User: The target is a DUF861 domain-containing protein from a Methylococcales bacterium: MSKITIEHNPSEERLNELGVSSWEIWEKEISKFPIDFDETECAYVLDGEILVTPKGEEPVRIVAGDLVSFHAGLDSQWEVVKPLRKHYSYAFPNGI

The starting binder is a nanobody: EVQLVESGGGLVQAGGSLRLSCVASGITSGLKSMAWYRQPPGNERDWVATIQLDITRYADSVKGRFTVSRDNAKNTLYLQMNSLEPEDTATYYCWDRHNLIWGQGTLVTVSS

Folding the sequences together gives this model.
């Protein structure tokens, strides 16, 4: 089962209900690095593009407008393909 | 360049308390999403606590005994550890989720 769930282009109403505009912002330049998630992170991508490859699985492409849960237990390799800007939150331990 | 330095570790008797500090340098926007982890001798690193904005979360094994907090004026993350048990013996690390930087660790030893 995938440890990454994506909701493409959620409505403004849904983003408002989740409080996404109040979440912290993270930015990252073009780069490659590992990230292991011991906690579920929920993110909404404002700009950019990443490839996230779970250990032993196919890469997952994530772009602007994606609302993503990186579930606890995910060990992954990230490639930032276009400079990334995203909201992120740890307030949802089971994902959205 | 961001650096994290933990301190406050040491030897303490079971039932005792310690307060760990993690001082961040090179931070220009204050502390963001931060966490405490611990690595017991000979074991993998385990999540302990997270703080983001005003949200705190704790591993079940420390809930009710440990409190994470921060002072952004001092760029310092704290872990108050009460009712310590020998099983809490570990090297404690702070993790800056925002900058993807680990601290060097501070050793806590809890003796019976």

Where do they meet?

Model: The nanobody covers target strands and loops bearing acidic E24, D38 and E39 and aromatic W26, F33, Y88 and Y90. Numbering is sequential along each chain, not by an antibody scheme. All structures and binding effects are computed, not measured, and may be mistaken.

User: In the binder's CDR3, R97 hydrogen-bonds to and rests against target Y90. What does R97->G do?

Model: The model makes binding less likely and finds no reliable pose. Glycine probably gives up the Y90 contact and loosens the loop.

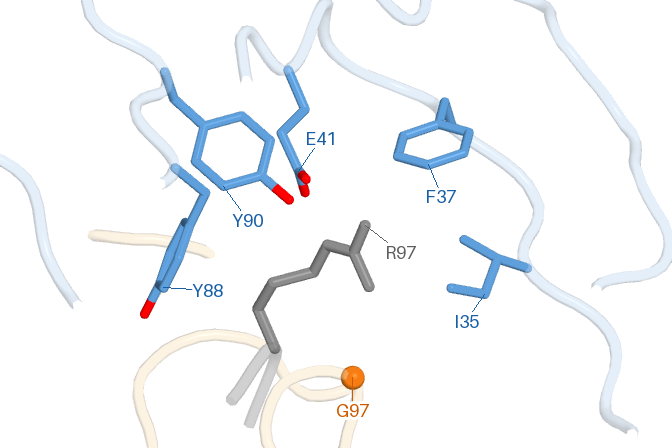
R97->G near target Y88 and Y90, with the old side chain gray, the new residue orange and the target blue. Each close-up shows one of several predicted models, with close polar atoms joined by dashes; a bond that most other predictions lack is treated as absent in the text.

User: L53 in CDR2 touches target E24. What about L53->M?

Model: Binding is predicted to be about as likely, so the start remains the incumbent. Methionine, also nonpolar, keeps the E24 contact, while framework W47 picks up target D38.

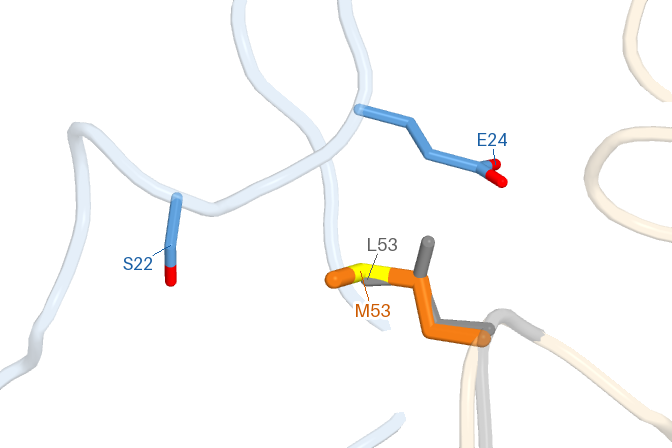
L53->M beside target S22 and E24.

User: In CDR1, K32 touches target E24, while S33 bonds to E24 through its backbone and meets Y88. And K32->L + S33->G?

Model: This design is less likely to bind, by the model, and its placement is uncertain. Losing positive charge near E24 or packing against Y88 could be responsible.

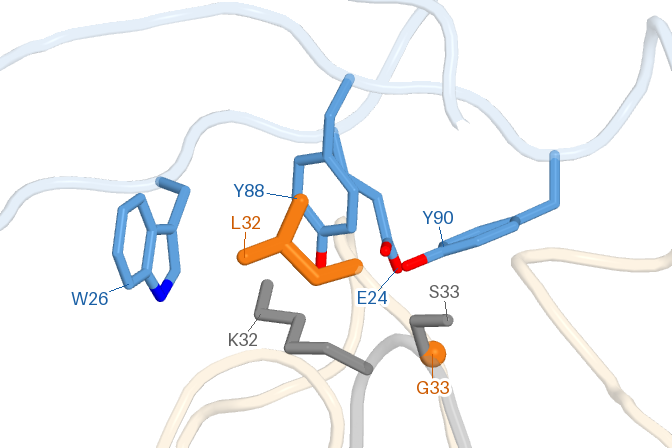
K32->L + S33->G, overlaid on the earlier pose near target E24 and Y88.

User: L53->H + H98->W changes the E24 contact and CDR3's H98, which lies against target W26 and hydrogen-bonds to W26 and Y88. What follows?

Model: The predicted chance of binding falls, with no dependable pose. Tryptophan may be too bulky, or histidine too polar at 53.

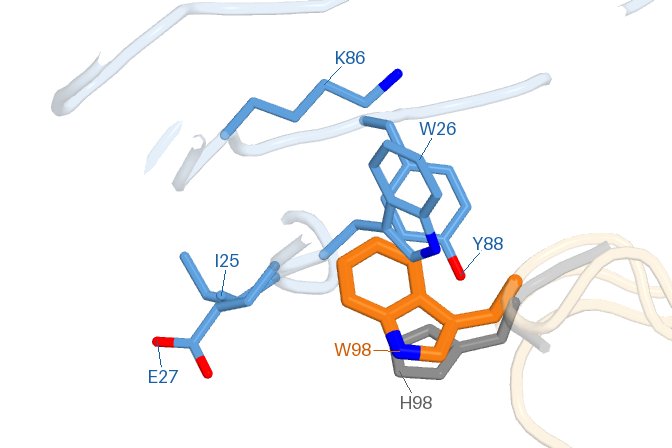
H98->W, overlaid on the earlier pose near target W26 and Y88.

User: CDR2's T50 hydrogen-bonds to target E39, and L53 leans on E24. How about T50->Q + L53->R?

Model: The model rates it less likely to bind and cannot place it firmly. Both longer side chains may fit poorly, despite the acidic partners nearby.

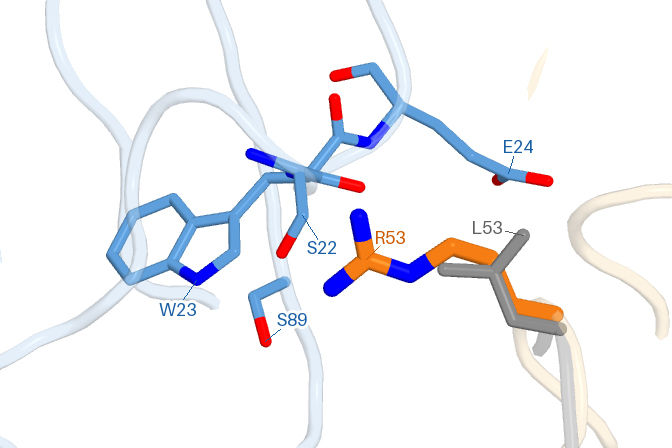
L53->R, overlaid on the earlier pose near target W23 and E24.

User: CDR2's R57 forms a salt bridge with target E39, and CDR3's L100 touches W26 and F33. What of R57->W + L100->M?

Model: Binding becomes less likely in the model, with no clear pose. Tryptophan cannot form the salt bridge, though methionine may also contribute.

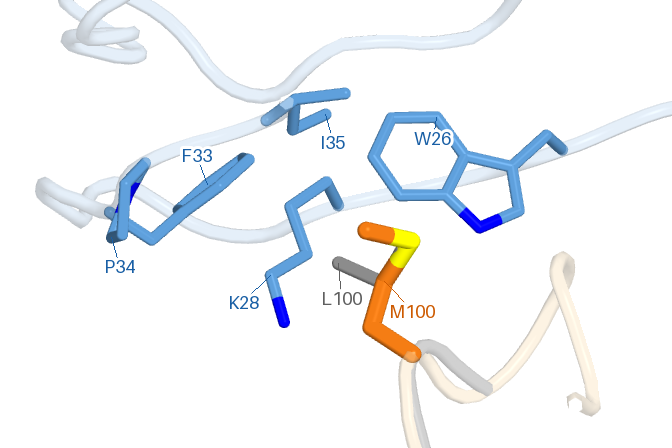
L100->M, overlaid on the earlier pose near target W26 and F33.

User: And R57->F alone, at that E39 partner?

Model: It is predicted less likely to bind, again without a settled pose. A ring apparently cannot replace the positive charge.

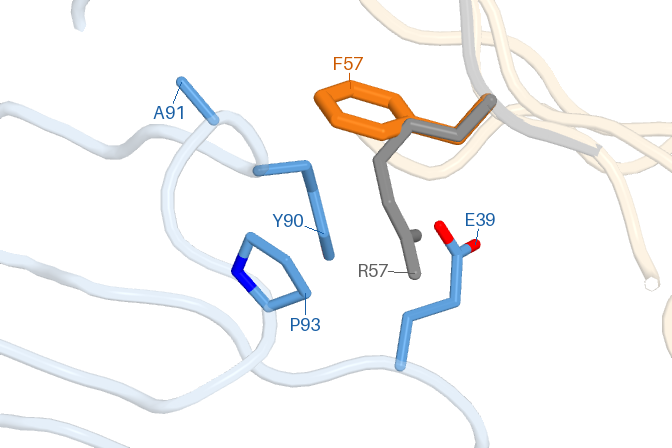
R57->F, overlaid on the earlier pose near target E39 and P93.

User: S33->A + L53->I alters two neighbours of target E24, with S33 also touching Y88. How does it fare?

Model: It is far more likely to bind, by the model, and becomes the incumbent. A33 keeps serine's contacts and adds target Y90, I53 stays on E24, and binder H98 now presses against Y88. A methyl group may suit the tyrosine rings better than a hydroxyl, but neither edit can be credited alone.

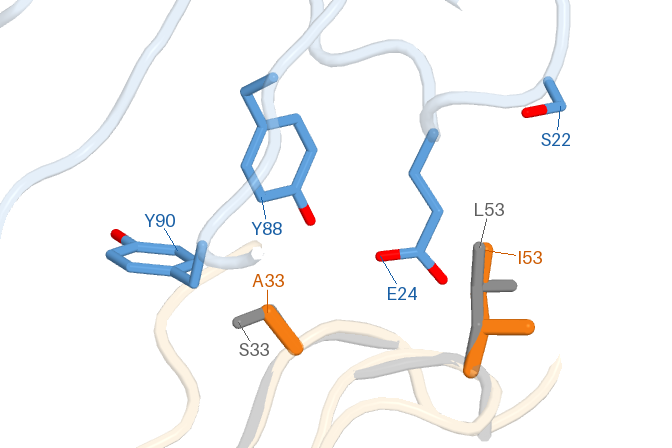
S33->A + L53->I with target E24, Y88 and Y90.

User: CDR2's Q52 hydrogen-bonds to target E24 and the backbone of Y88 and Y90, while I53 touches E24. What about Q52->E + I53->P?

Model: Predicted binding is much less likely, and no trustworthy pose emerges. Glutamate may repel E24, and proline may distort the loop.

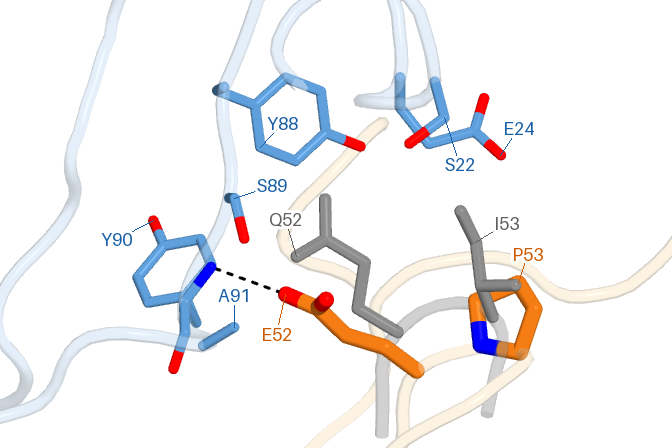
Q52->E + I53->P near target E24, Y88 and Y90.

User: What does Q52->Y do to that same network?

Model: The model finds binding more likely, making this the incumbent. Y52 bonds to the backbone of target E24 and Y88 and lies against both, plus S89 and Y90. Binder K32 gains a salt bridge to E24 and R57 a bond to Y90's backbone, while A33 loses its E24 bond. Broader packing plausibly helps.

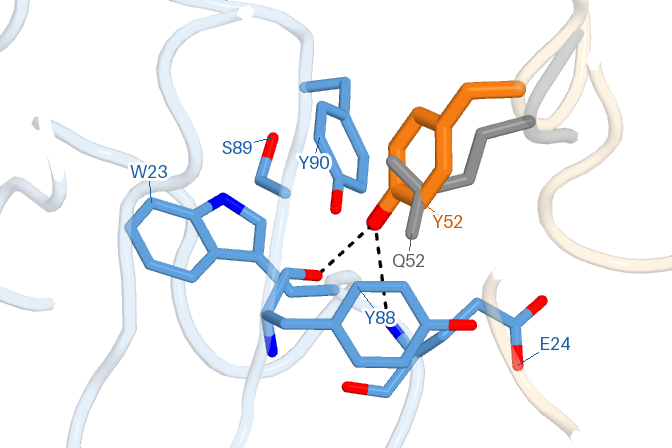
Q52->Y among target E24, Y88, S89 and Y90.

User: Binder R97 still bonds to and touches target Y90. And R97->H?

Model: This design takes over as incumbent, being more likely to bind by the model. H97 holds Y90 and adds a hydrogen bond to target E39. Framework Y37 switches its bond from D38 to E39, and L100 leaves F33. The compact ring seems to favor a polar network around E39.

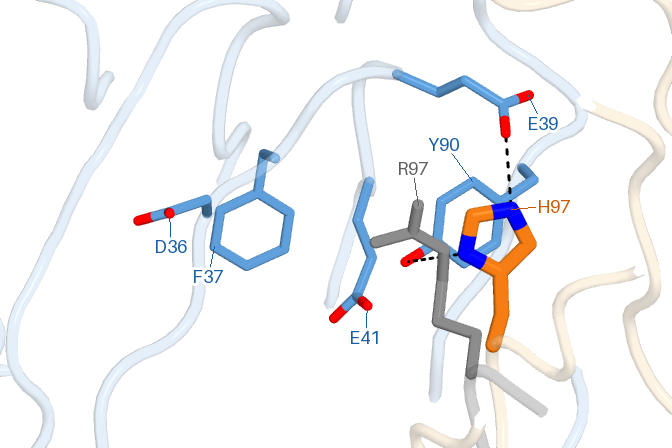
R97->H near target E39 and Y90.

User: Binder K32 pairs with target E24, and T50 bonds to E39. What happens with K32->R + T50->V?

Model: The modelled likelihood of binding drops sharply. R32 keeps the salt bridge, but V50 makes no lasting contact, and binder Y37, W47 and H97 lose their E39 bonds, although Y37 regains its D38 bond and L100 its F33 contact. The missing hydroxyl is a suspect, but the edits are not separated.

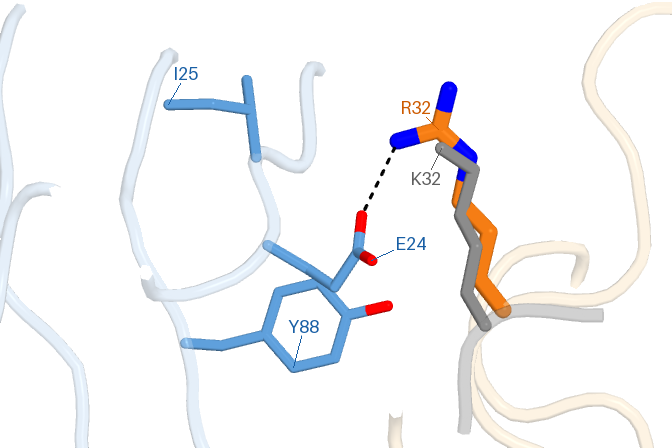
K32->R beside target E24 and Y88.

User: Binder I53 rests on target E24. What about I53->P by itself?

Model: It is far less likely to bind, the model says. Proline still touches E24, so contacts do not explain this; backbone strain might.

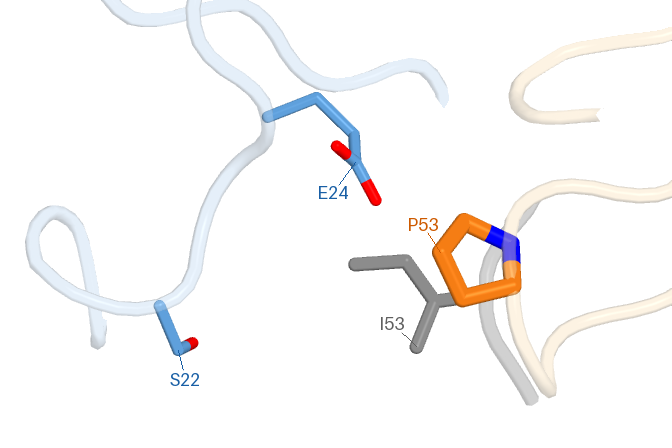
I53->P beside target S22 and E24.

User: And I53->Y at that E24 contact?

Model: Binding is predicted to be far less likely, even though tyrosine keeps the contact and adds a hydrogen bond to E24. The contacts give no explanation, but the position may prefer an open-chain aliphatic residue.

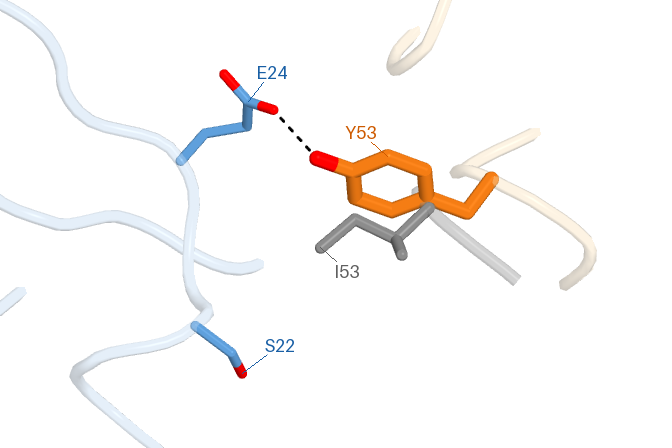
I53->Y beside target S22 and E24.

User: Binder Y52 spans target E24 and Y88 through Y90. What does Y52->T give?

Model: A design much less likely to bind, by the model. Threonine only grazes Y90, and binder I53 loses E24. It is probably too short to bridge the site.

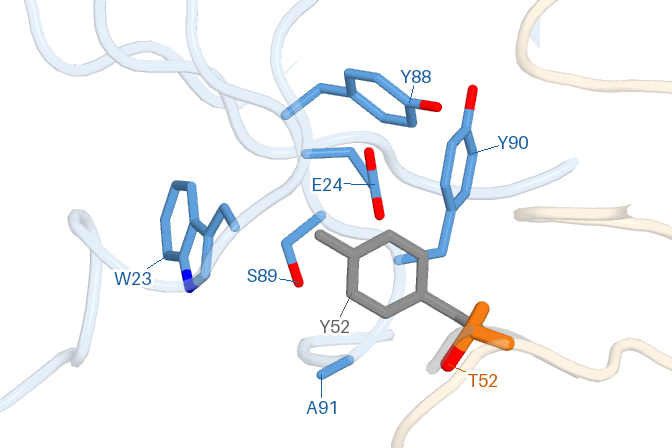
Y52->T near target E24, Y88 and Y90.

User: Binder R57 now touches target P93 as well as pairing with E39. How does R57->F fare in this incumbent?

Model: The model judges binding far less likely and offers no firm pose. The intervening edits apparently cannot compensate for the salt bridge.

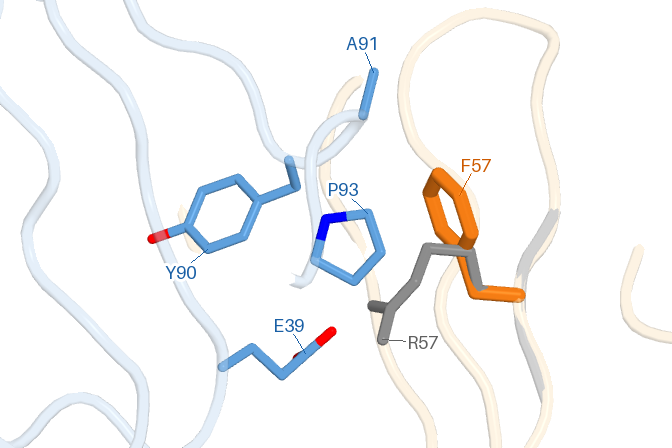
R57->F, overlaid on the earlier pose near target E39, Y90 and P93.

User: With binder A33 against target Y88 and R57 on E39 and P93, what about A33->G + R57->G?

Model: Its predicted chance of binding is far lower, and the pose is unresolved. The glycines remove packing and charge, and may make both loops too flexible.

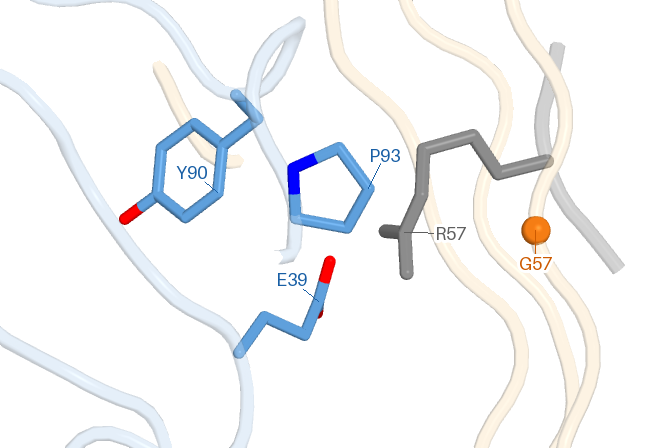
R57->G near target E39, Y90 and P93.

User: Y52->Q + H98->Y changes the ring spanning target E24 and Y88 through Y90, and the histidine that bonds to and touches W26 and Y88. What results?

Model: By the model it is more likely to bind, and it becomes the incumbent. Q52 recovers its earlier bonds. Y98 keeps the backbone bond to W26 and lies against W26 and Y88, without the Y88 hydrogen bond. Binder A33 regains its E24 bond and Y90 contact, while K32 loses its salt bridge. Tyrosine may suit this aromatic patch, though either edit could drive the gain.

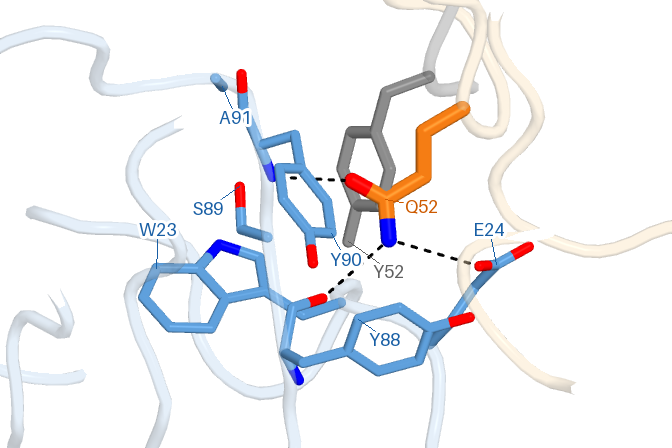
Y52->Q among target E24, Y88 and Y90.

User: And Y98->I, at that contact with target W26 and Y88?

Model: Binding is far less likely in the prediction, with no convincing placement. A branched side chain probably cannot match a flat ring against these aromatics.

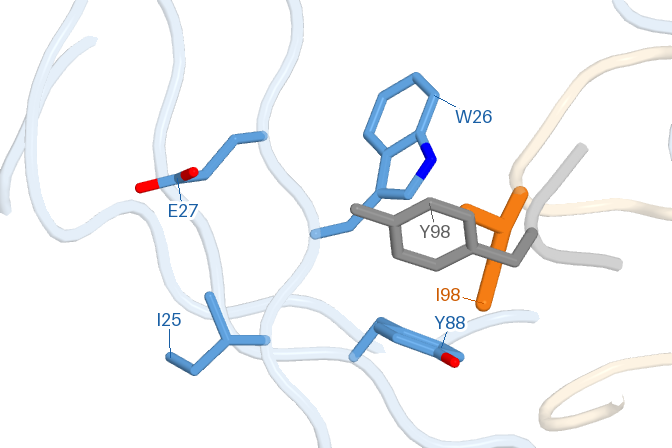
Y98->I near target W26 and Y88.

User: Which design is best overall?

Model: The incumbent carrying S33->A + L53->I + R97->H + H98->Y has a confidently modelled interface and is predicted far more likely to bind than the start: EVQLVESGGGLVQAGGSLRLSCVASGITSGLKAMAWYRQPPGNERDWVATIQIDITRYADSVKGRFTVSRDNAKNTLYLQMNSLEPEDTATYYCWDHYNLIWGQGTLVTVSS

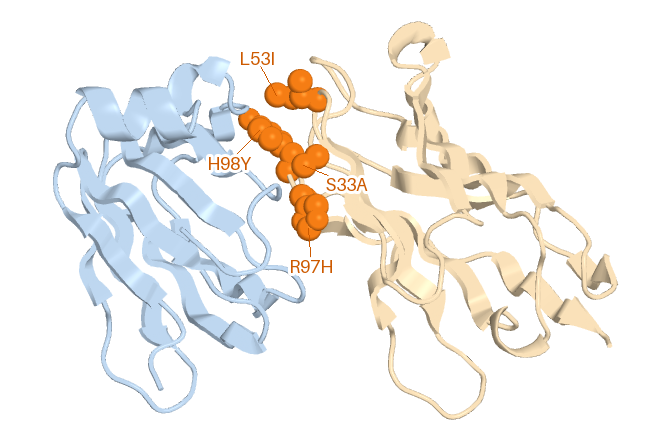
The final complex, with the target pale blue, the binder pale orange and side chains changed from the start as orange spheres.

User: What does this target want from a binder?

Model: The predictions favor surrounding target E39 with a positive R57 and hydrogen bonds from binder Y37, W47, T50 and H97. Target E24, Y88 and Y90 suit a small alanine at binder position 33, alongside isoleucine at 53 and a residue at 52 long enough to bond to the target backbone, either glutamine or tyrosine. Against target W26 and Y88, they favor a single aromatic ring at 98, with binder L100 nearby on F33 and I35.

They disfavor replacing R57, glycine at 97, threonine at 52, proline or tyrosine at 53, and isoleucine at 98. Replacing T50, or adding glycine at 33, glutamate at 52 or tryptophan at 98, also looks risky, though that evidence comes only from paired edits.